Q: How does a binder cover a long, greasy stretch of protein surface while also suiting the acidic and basic side chains scattered along it? That is the problem on this target, a methyltransferase type 11 domain-containing protein from green plants, and the starting design is a 92-residue minibinder with two helices.

Target sequence: MASIARAPTTASPSARATRRRARRAATTPSASANEERTTSTFELERVVEPLIAETKTLNEGIAKFYDESSRVWEDVWGSEGGDGTHMHHGYYRRGEPVNHAKAQVDMIEESLRWAGVREVKRVLDVGCGIGGSSRHMVRKYGCEAEGVTLSPVQAARANALAKEEGVENMAKYRVADALNMPFEDGSFDFVWSMESGEHMPDKKKFVDELARVCAPGGRILIVTWCHRTLEPGQSALEPAERVLLDRICDAYYLPAWCSIADYKALAEDAGLVDIETEDWSEEVKPFWKGVIKTALTLKGVIGLLKSGAATLRGALVMPLMQTGLATGTIKFNLITMRKPPL

Starting binder: GGDDDALNLALAIIVYLIEVAVAWIYLQRLSDLLIAYIDRERRIRRRNAGDPEAVARQYEEAGREYQEKKDALRRAYKRVITPLRRLFRALL

Co-folded model of the target and the binder:
């Protein structure tokens, strides 16, 4: 649930500065749009911060009534549902009941099928979270996997899960910056990045690094949120669209987004070929209904009280994501490409 | 005593859930305003193709109207949420 919101602690002053530069490319002469962006960010904080404070107060009050029944309380809070190893949006099929754990696995499987990835010897999982995607690929392909994340907690958790699943010899995870990875050129026949590109302040350097570590003849697959591609004749997104994007990015501590057309241009500039794109914006929409429905259950209320500020903030920002999808201002995109053979 | 403390905690949880619902409705209403603003600017651009001064003027008007509606919604939110926050503090 909270995987999009789990990245805010890695936003640095340099990421914020780079985000401002990227947003300058989508400029408009309207001073009203700039004032609205600042005001809108401030308004969200006025809603969220008091609720965070009250959540803390309630948790302290509840704890005062804990005694020998704390084991029963832990049993009630016990994790339920899927394996808890995936930190990304699911792919939801029309005509099927909503099942978030299955949808997360389906997103991986459908992405691999769409990109035509039939065999993998060594995959790089860029922005790996706790490594669910790459361990899935280890089981699917019998491949080796490396994963990188900026979070030491995530890397430690991912390696622990690899050991628990008996794949620690095949799946390894480390702390590294995706914009300067500690791998030799051409080391991986498949490079996978699921919902990580949004965190990259320098999209060109990101694509260049993926291309660098990809082996000749290898494949890259990026699954990421984008803003819409500009229409012919447009030089920038409209002021109201920038208001929306600024609110989303500020709420999730993300640098500026780009379009899938921008990713395609960056891939072409990096010498990559056989570039294909896809738009699964419709396929991710059921996630939001499921999150709201879960929040209205007793377990959801208990989880909200336990989860802390980032999860509450993420949940309260969901109307902005729904707005972006409804207006077509944001897109959930895939792009795949190959590095030319030698 | 202890029974009063437990009752106050239960009531505080209820007030908190009402505050979450009010906050969520407010954010939904802000999103509806933003959808209308986005749609209005799309119409302005399409209807005034080739006249950038008309587009700029009408964008400024749309932005002012959006800001006015947003400020009115914020005031309505404050009227509802402020007593709820006071009640929460009084219970705990």
């Amino acid at each position: 649930m909270a995987s999009i919101a789990r990245a805010p602690t890695t936003a640095s002053p340099s990421a914020r500065a780079t985000r401002r530069r990227a947003r300058r490319a989508a400029t408009t002469p309207s001073a009203s749009a700039n004032e609205e962006r600042t005001t809108s960010t401030f308004e969200l904080e006025r809603v969220v911060e008091p609720l965070i404070a009250e959540t803390k107060t309630l948790n302290e009050g509840i704890a005062k009534f804990y005694d020998e029944s704390s084991r029963v309380w832990e049993d009630v809070w016990g994790s339920e549902g899927g394996d808890g190893t995936h930190m990304h949006h699911g792919y939801y099929r029309r005509g099927e009941p909503v099942n978030h754990a299955k949808a997360q696995v389906d997103m991986i499987e459908e992405s691999l099928r769409w990109a035509g990835v039939r065999e993998v010897k060594r995959v790089l999982d860029v922005g790996c979270g706790i490594g669910g995607s790459s361990r899935h690929m280890v089981r699917k392909y019998g491949c080796e996997a490396e994963g990188v994340t900026l979070s030491p907690v995530q890397a430690a958790r991912a390696n622990a899960l690899a050991k628990e699943e008996g794949v620690e010899n095949m799946a390894k995870y480390r702390v590294a910056d995706a914009l300067n990875m500690p791998f030799e050129d051409g080391s991986f026949d498949f490079v996978w990045s699921m919902e990580s590109g949004e965190h990259m302040p320098d999209k060109k350097k990101f694509v260049d690094e993926l291309a660098r570590v990809c082996a000749p003849g290898g494949r890259i697959l990026i699954v990421t949120w984008c803003h819409r591609t500009l229409e012919p004749g447009q030089s920038a997104l409209e002021p109201a669209e920038r208001v929306l994007l600024d609110r989303i990015c500020d709420a999730y501590y993300l640098p500026a987004w780009c379009s899938i057309a921008d990713y395609k241009a960056l891939a072409e500039d990096a010498g990559l070929v056989d570039i294909e794109t896809e738009d699964w914006s419709e396929e991710v929409k059921p996630f939001w209904k499921g999150v709201i429905k879960t929040a209205l259950t007793l377990k959801g209320v208990i989880g909200l009280l336990k989860s802390g500020a980032a999860t509450l903030r993420g949940a309260l920002v969901m109307p902005l994501m729904q707005t972006g999808l409804a207006t077509g201002t944001i897109k959930f995109n895939l792009i795949t490409m190959r590095k030319p053979p030698l | 005593g202890g029974d009063d403390d437990a009752l106050n905690l239960a009531l505080a949880i209820i007030v908190y859930l009402i505050e979450v619902a009010v906050a969520w409705i407010y954010l939904q209403r802000l999103s509806d305003l933003l959808i209308a603003y986005i749609d209005r600017e799309r119409r302005i651009r399409r209807r005034n193709a080739g006249d950038p001064e008309a587009v700029a003027r009408q964008y400024e008007e749309a932005g002012r109207e959006y800001q006015e509606k947003k400020d009115a919604l914020r005031r309505a939110y404050k009227r509802v949420i402020t007593p709820l926050r006071r009640l929460f503090r009084a219970l705990l």

A: It has to match both shape and charge, and a single mutation can alter both. None of these binders has been made or assayed, so every structure and outcome here is computed.

Q: The starting design is the baseline until a variant beats it. What does p.Glu19His do, in the binder's first helix?

A: Its predicted effect is neutral. Glu19 sits near another negative charge, target Glu54. Histidine replaces that pairing with a hydrogen bond and rests against target Leu51. However, binder Val20 loses Leu51, and binder Arg85 loses its hydrogen bond to the backbone of target Arg46, so gains and losses may cancel.

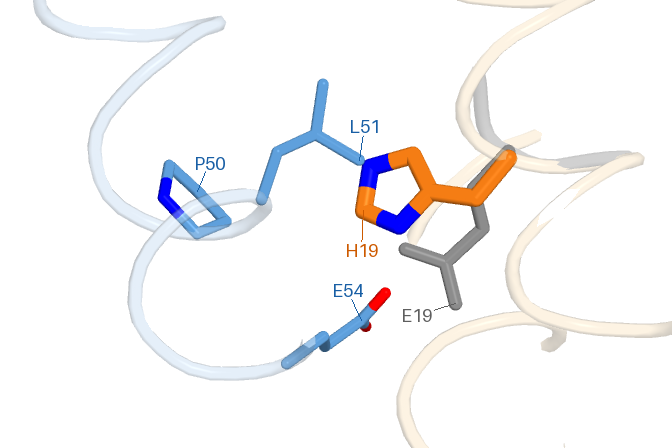
The p.Glu19His site, with the old side chain in gray, the new one in orange, and target Pro50, Leu51 and Glu54 in blue. These views use one predicted model apiece and draw its polar contacts as dashes; a bond that most other predictions lack is treated as absent in the text.

Q: What about p.Ala90Arg, near the end of the second helix?

A: It comes out level with the baseline in the prediction. Neither alanine nor the long, charged arginine keeps a contact with the target, which probably explains the indifference.

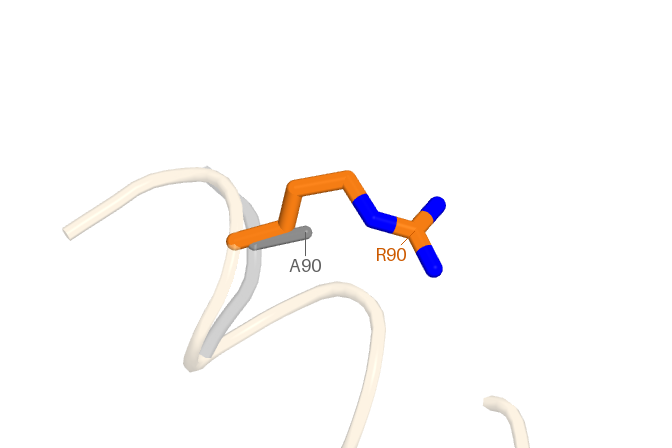
The p.Ala90Arg site, with no target residue near enough to draw.

Q: And adding a hydroxyl nearby, with p.Phe88Tyr?

A: The calculation has no preference. Phenylalanine lies against target Glu54, Thr57 and Leu58. Tyrosine still leans on Glu54, and it hydrogen-bonds to Thr57 and to the backbone of Glu54 and Leu58. Polar groups must shed water to make such bonds, which may be why trading packing for them brings no advantage.

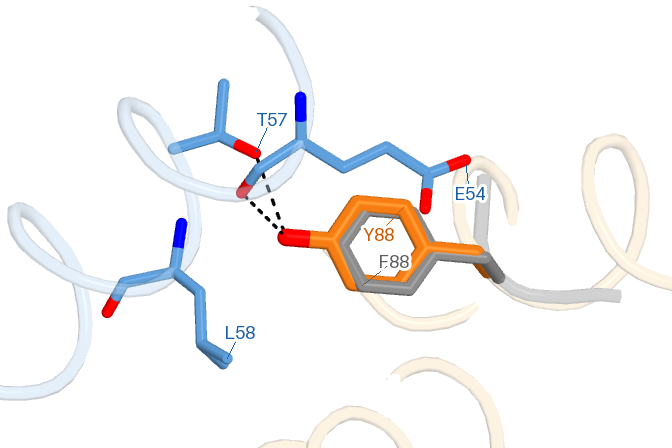
The mutation p.Phe88Tyr beside target Glu54, Thr57 and Leu58.

Q: How does p.Glu41Leu fare, removing a charge late in the first helix?

A: It is expected neither to help nor to hurt. Glu41 touches target Pro239 and hydrogen-bonds to the backbone of target Ala240, but lies close to the like charge of target Glu238. Leucine simply rests against Glu238. Relief from repulsion plausibly offsets the lost bond.

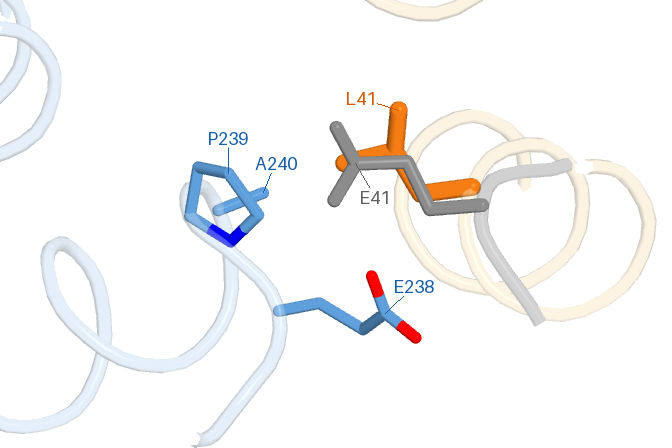
The mutation p.Glu41Leu with target Glu238, Pro239 and Ala240.

Q: What happens with p.Glu41Trp at the same position?

A: That comes out behind in the prediction. Tryptophan contacts only target Ala240, and elsewhere binder Tyr66 loses its hydrogen bond to target Arg247. Leucine also gives up the backbone bond, without penalty, so that loss alone is an unlikely cause. The bulky, rigid ring may simply fit this spot less well.

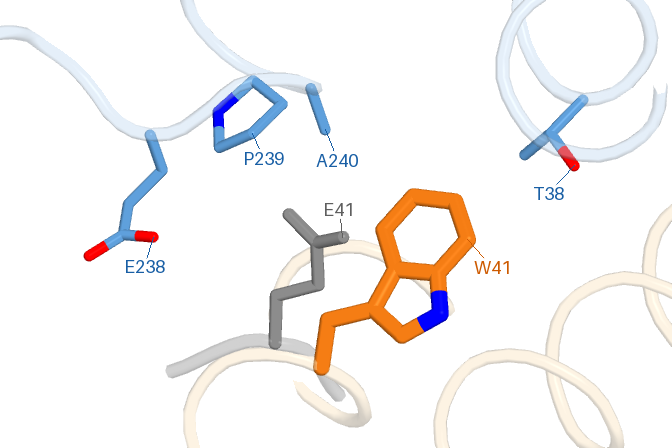
The mutation p.Glu41Trp with target Thr38, Glu238, Pro239 and Ala240.

Q: One turn along, p.Arg45Lys keeps the positive charge. What is the result?

A: The prediction is about unchanged. Arginine forms salt bridges with target Glu231 and Glu238 and touches target Gln234, though it also sits near the positive target Arg228. Lysine retains just the Glu238 bridge. It gives up both an attraction and a repulsion, which could balance.

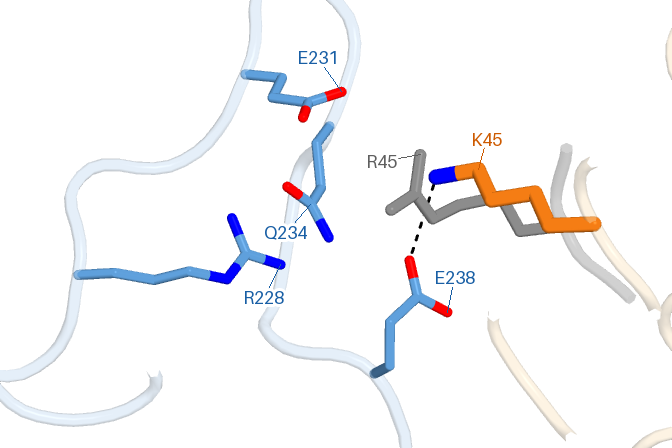
The mutation p.Arg45Lys among target Arg228, Glu231, Gln234 and Glu238.

Q: What does the trial of p.Lys78Leu show, in the second helix?

A: The predicted effect is neutral. Leucine removes a positive charge from the vicinity of target Arg46 but makes no lasting contact of its own. The repulsion is perhaps mild to begin with, since water screens flexible, exposed charges.

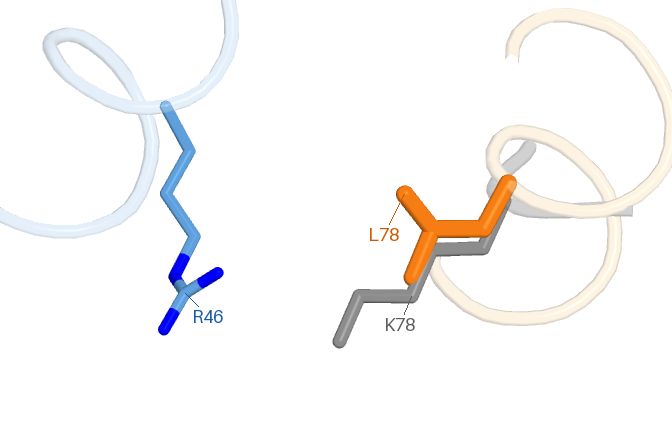
The mutation p.Lys78Leu near target Arg46.

Q: And p.Ala23Asp, which puts an acid midway along the first helix?

A: It is neither favored nor disfavored by the calculation. Alanine only grazes target Val47 and Leu51, whereas aspartate reaches far enough to rest on Val47. A charge beside nonpolar side chains often carries a cost, and the contacts do not explain why none shows here.

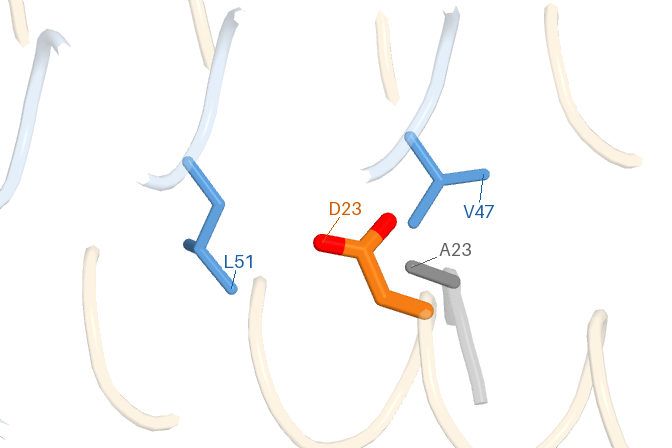
The mutation p.Ala23Asp facing target Val47 and Leu51.

Q: What comes of p.Arg74Trp, in the second helix?

A: It ties with the baseline in the prediction. Arginine makes a salt bridge with target Glu43 while lying against the positive target Arg46. Tryptophan keeps the Arg46 contact without the repulsion, and binder Lys70 takes over the bridge to Glu43, although binder Tyr26 loses its hydrogen bond there. That handover may cushion the change.

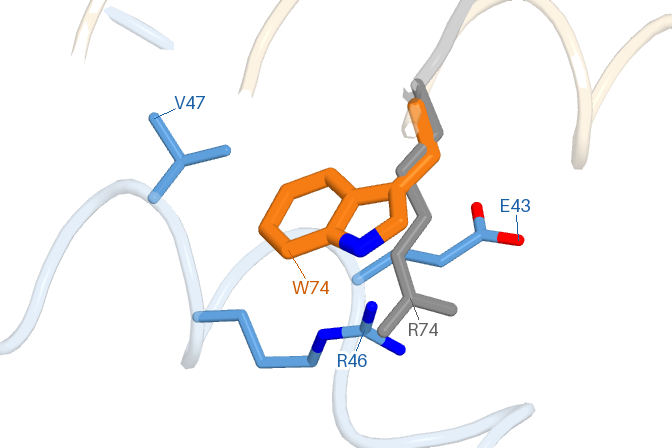
The mutation p.Arg74Trp with target Glu43, Arg46 and Val47.

Q: The baseline is still the starting design, then. What about reversing a charge one turn earlier, with p.Lys70Glu?

A: This comes out ahead in the prediction and becomes the new baseline. Lysine pairs with target Glu36 but sits near target Arg247. Glutamate turns that repulsion into a salt bridge with Arg247. The new pairing seems to outweigh both its closeness to target Glu43 and the loss of binder Tyr66's hydrogen bond to Arg247.

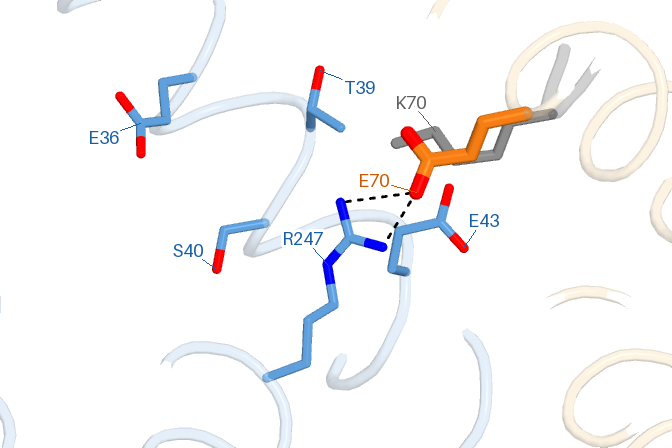
The mutation p.Lys70Glu among target Glu36, Thr39, Ser40, Glu43 and Arg247.

Q: From that baseline, how does p.Glu70Arg do?

A: It is expected to hurt, so Glu70 stays. Arginine bridges to target Glu36, as lysine does, and the bridge to target Arg247 disappears. Extra packing by binder Leu30, Tyr37 and Ile38 does not make up the difference. Both basic residues trail glutamate, which suggests that Arg247 is the more valuable partner.

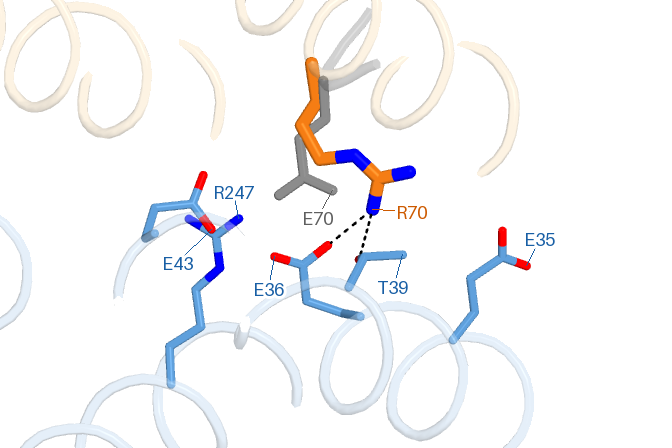
The mutation p.Glu70Arg among target Glu35, Glu36, Thr39, Glu43 and Arg247.

Q: What does p.Arg74Trp do with Glu70 in place?

A: Again the predicted effect is neutral. In this baseline, Arg74 only brushes target Glu43. Tryptophan settles against target Arg46 and Val47, but the hydrogen bonds from binder Tyr26 to Glu43 and from binder Arg85 to the Arg46 backbone are lost. The added packing may merely repay those losses.

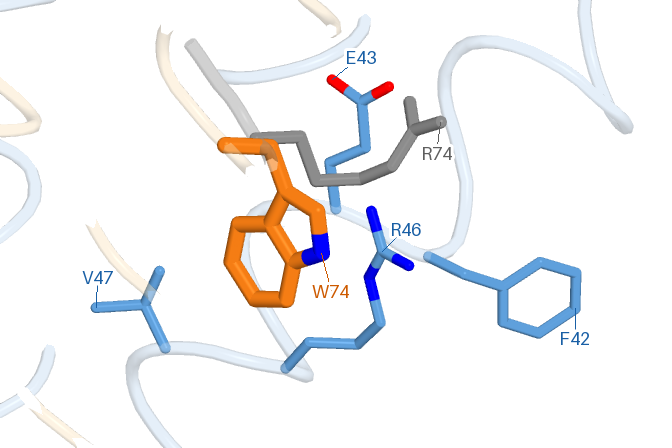
The mutation p.Arg74Trp with target Phe42, Glu43, Arg46 and Val47.

Q: And p.Phe88Leu, which takes away an aromatic ring?

A: The calculation rates it about equal to the baseline. Leucine keeps the contact with target Glu54 but no longer covers target Thr57 and Leu58. Together with the tyrosine trial, this suggests that position 88 accepts some variety among larger side chains.

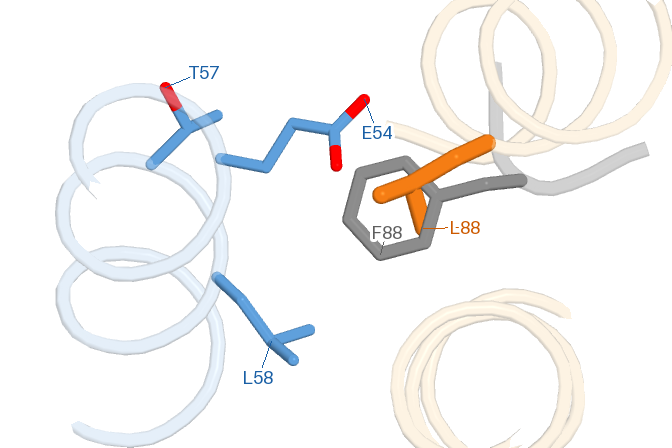
The mutation p.Phe88Leu beside target Glu54, Thr57 and Leu58.

Q: What about adding a ring at the binder's C-terminal tip, with p.Leu92Phe?

A: It is expected to make little difference. Leucine touches target Thr57, and phenylalanine extends to target Leu58 as well. Chain ends tend to be mobile, so extra contact there may be worth little.

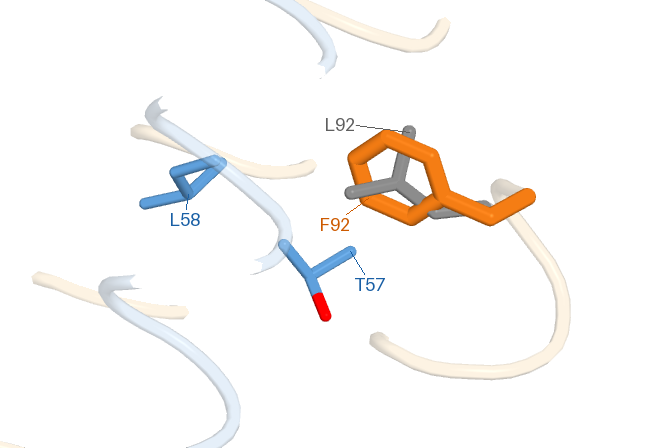
The mutation p.Leu92Phe beside target Thr57 and Leu58.

Q: Back in the first helix, what is the effect of p.Leu34Val?

A: The predicted effect is negative, and leucine stays. Leu34 nestles against target Val243 and Leu244, while the shorter valine reaches only Leu244. Binder Tyr66 regains its hydrogen bond to target Arg247, yet the design still trails. Poorer filling of this hydrophobic patch is a likely cause, and valine's lower helix propensity may contribute.

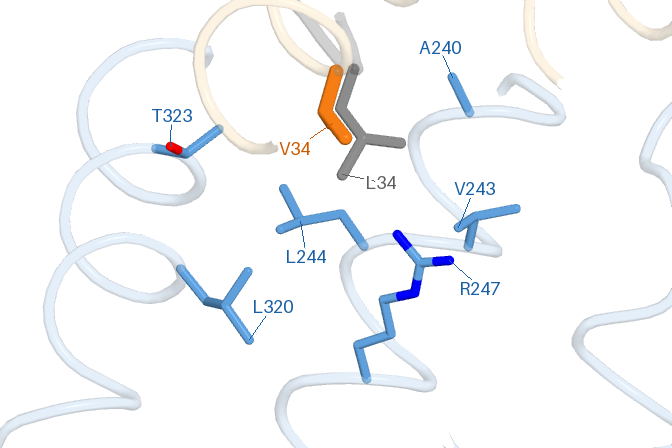
The mutation p.Leu34Val among target Ala240, Val243, Leu244, Arg247, Leu320 and Thr323.

Q: And p.Ser31Gly, one turn earlier?

A: It is favored by the calculation and joins Glu70 in the baseline. Serine touches target Pro319 and hydrogen-bonds to its backbone and to target Thr323. Glycine makes only glancing contact with target Leu320 and Thr323, but binder Leu27 now reaches Pro319 and binder Leu30 reaches Leu320. Removing the side chain may let the helix seat more snugly, with enough nonpolar packing to outweigh the lost bonds and glycine's usual cost in a helix.

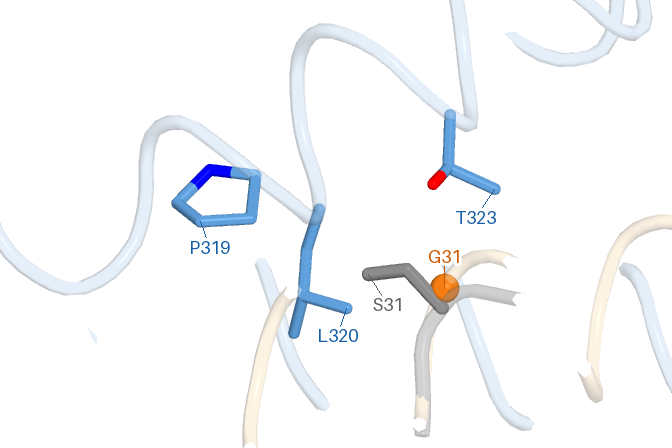
The mutation p.Ser31Gly facing target Pro319, Leu320 and Thr323.

Q: How does p.Asp5Arg fare, reversing a charge near the binder's N-terminus?

A: It comes out even in the prediction and is not kept. Neither side chain holds a contact with the target. Farther along, binder Trp24 picks up target Met318, with no evident benefit.

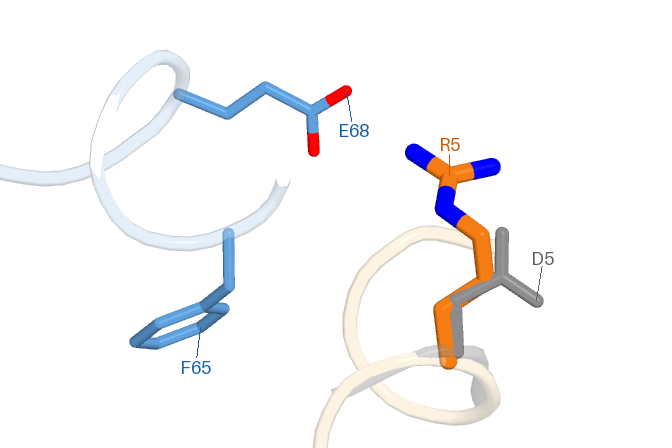
The mutation p.Asp5Arg with target Phe65 and Glu68.

Q: Which design ranks highest overall?

A: The one carrying p.Ser31Gly and p.Lys70Glu. It comes out far ahead of the starting design in the prediction, and its interface is modelled with confidence.

Its sequence is: GGDDDALNLALAIIVYLIEVAVAWIYLQRLGDLLIAYIDRERRIRRRNAGDPEAVARQYEEAGREYQEKEDALRRAYKRVITPLRRLFRALL

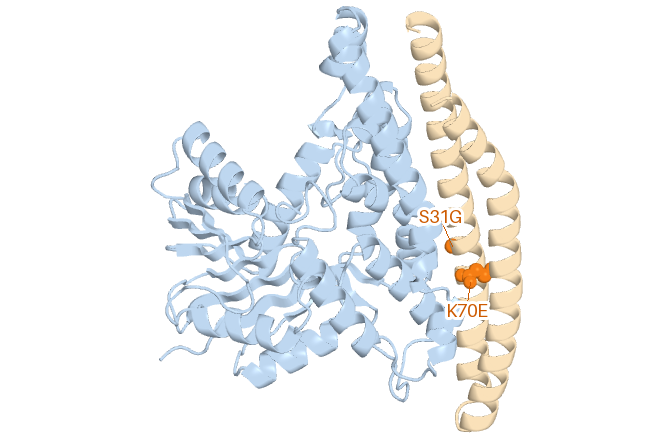
The whole final complex, with the target in pale blue, the binder in pale orange and the side chains that differ from the start as orange spheres.

Q: So what does this target want from a binder?

A: The predictions favor a long, closely seated hydrophobic face. In the model, binder Leu9, Ile13, Tyr16, Trp24, Leu27, Leu30, Leu34, Ile35 and Ile38 supply much of it, though of these only Leu34 is varied. There, leucine's reach to target Val243 and Leu244 is preferred to valine. At binder position 31, glycine is preferred to serine, apparently because it lets the neighboring leucines pack.

Around that face, the predictions favor an acid at binder position 70, opposite target Arg247. Binder Arg42, Arg45 and Arg46 meet the target's acidic patch of Glu231, Glu238 and Glu241, and lysine serves about as well at 45. The choices to avoid in the binder are a positive charge at 70, tryptophan at 41 and a shortened side chain at 34. The mutations tried near its ends, at 5, 88, 90 and 92, leave predicted binding about the same, even when they add hydrogen bonds or contacts.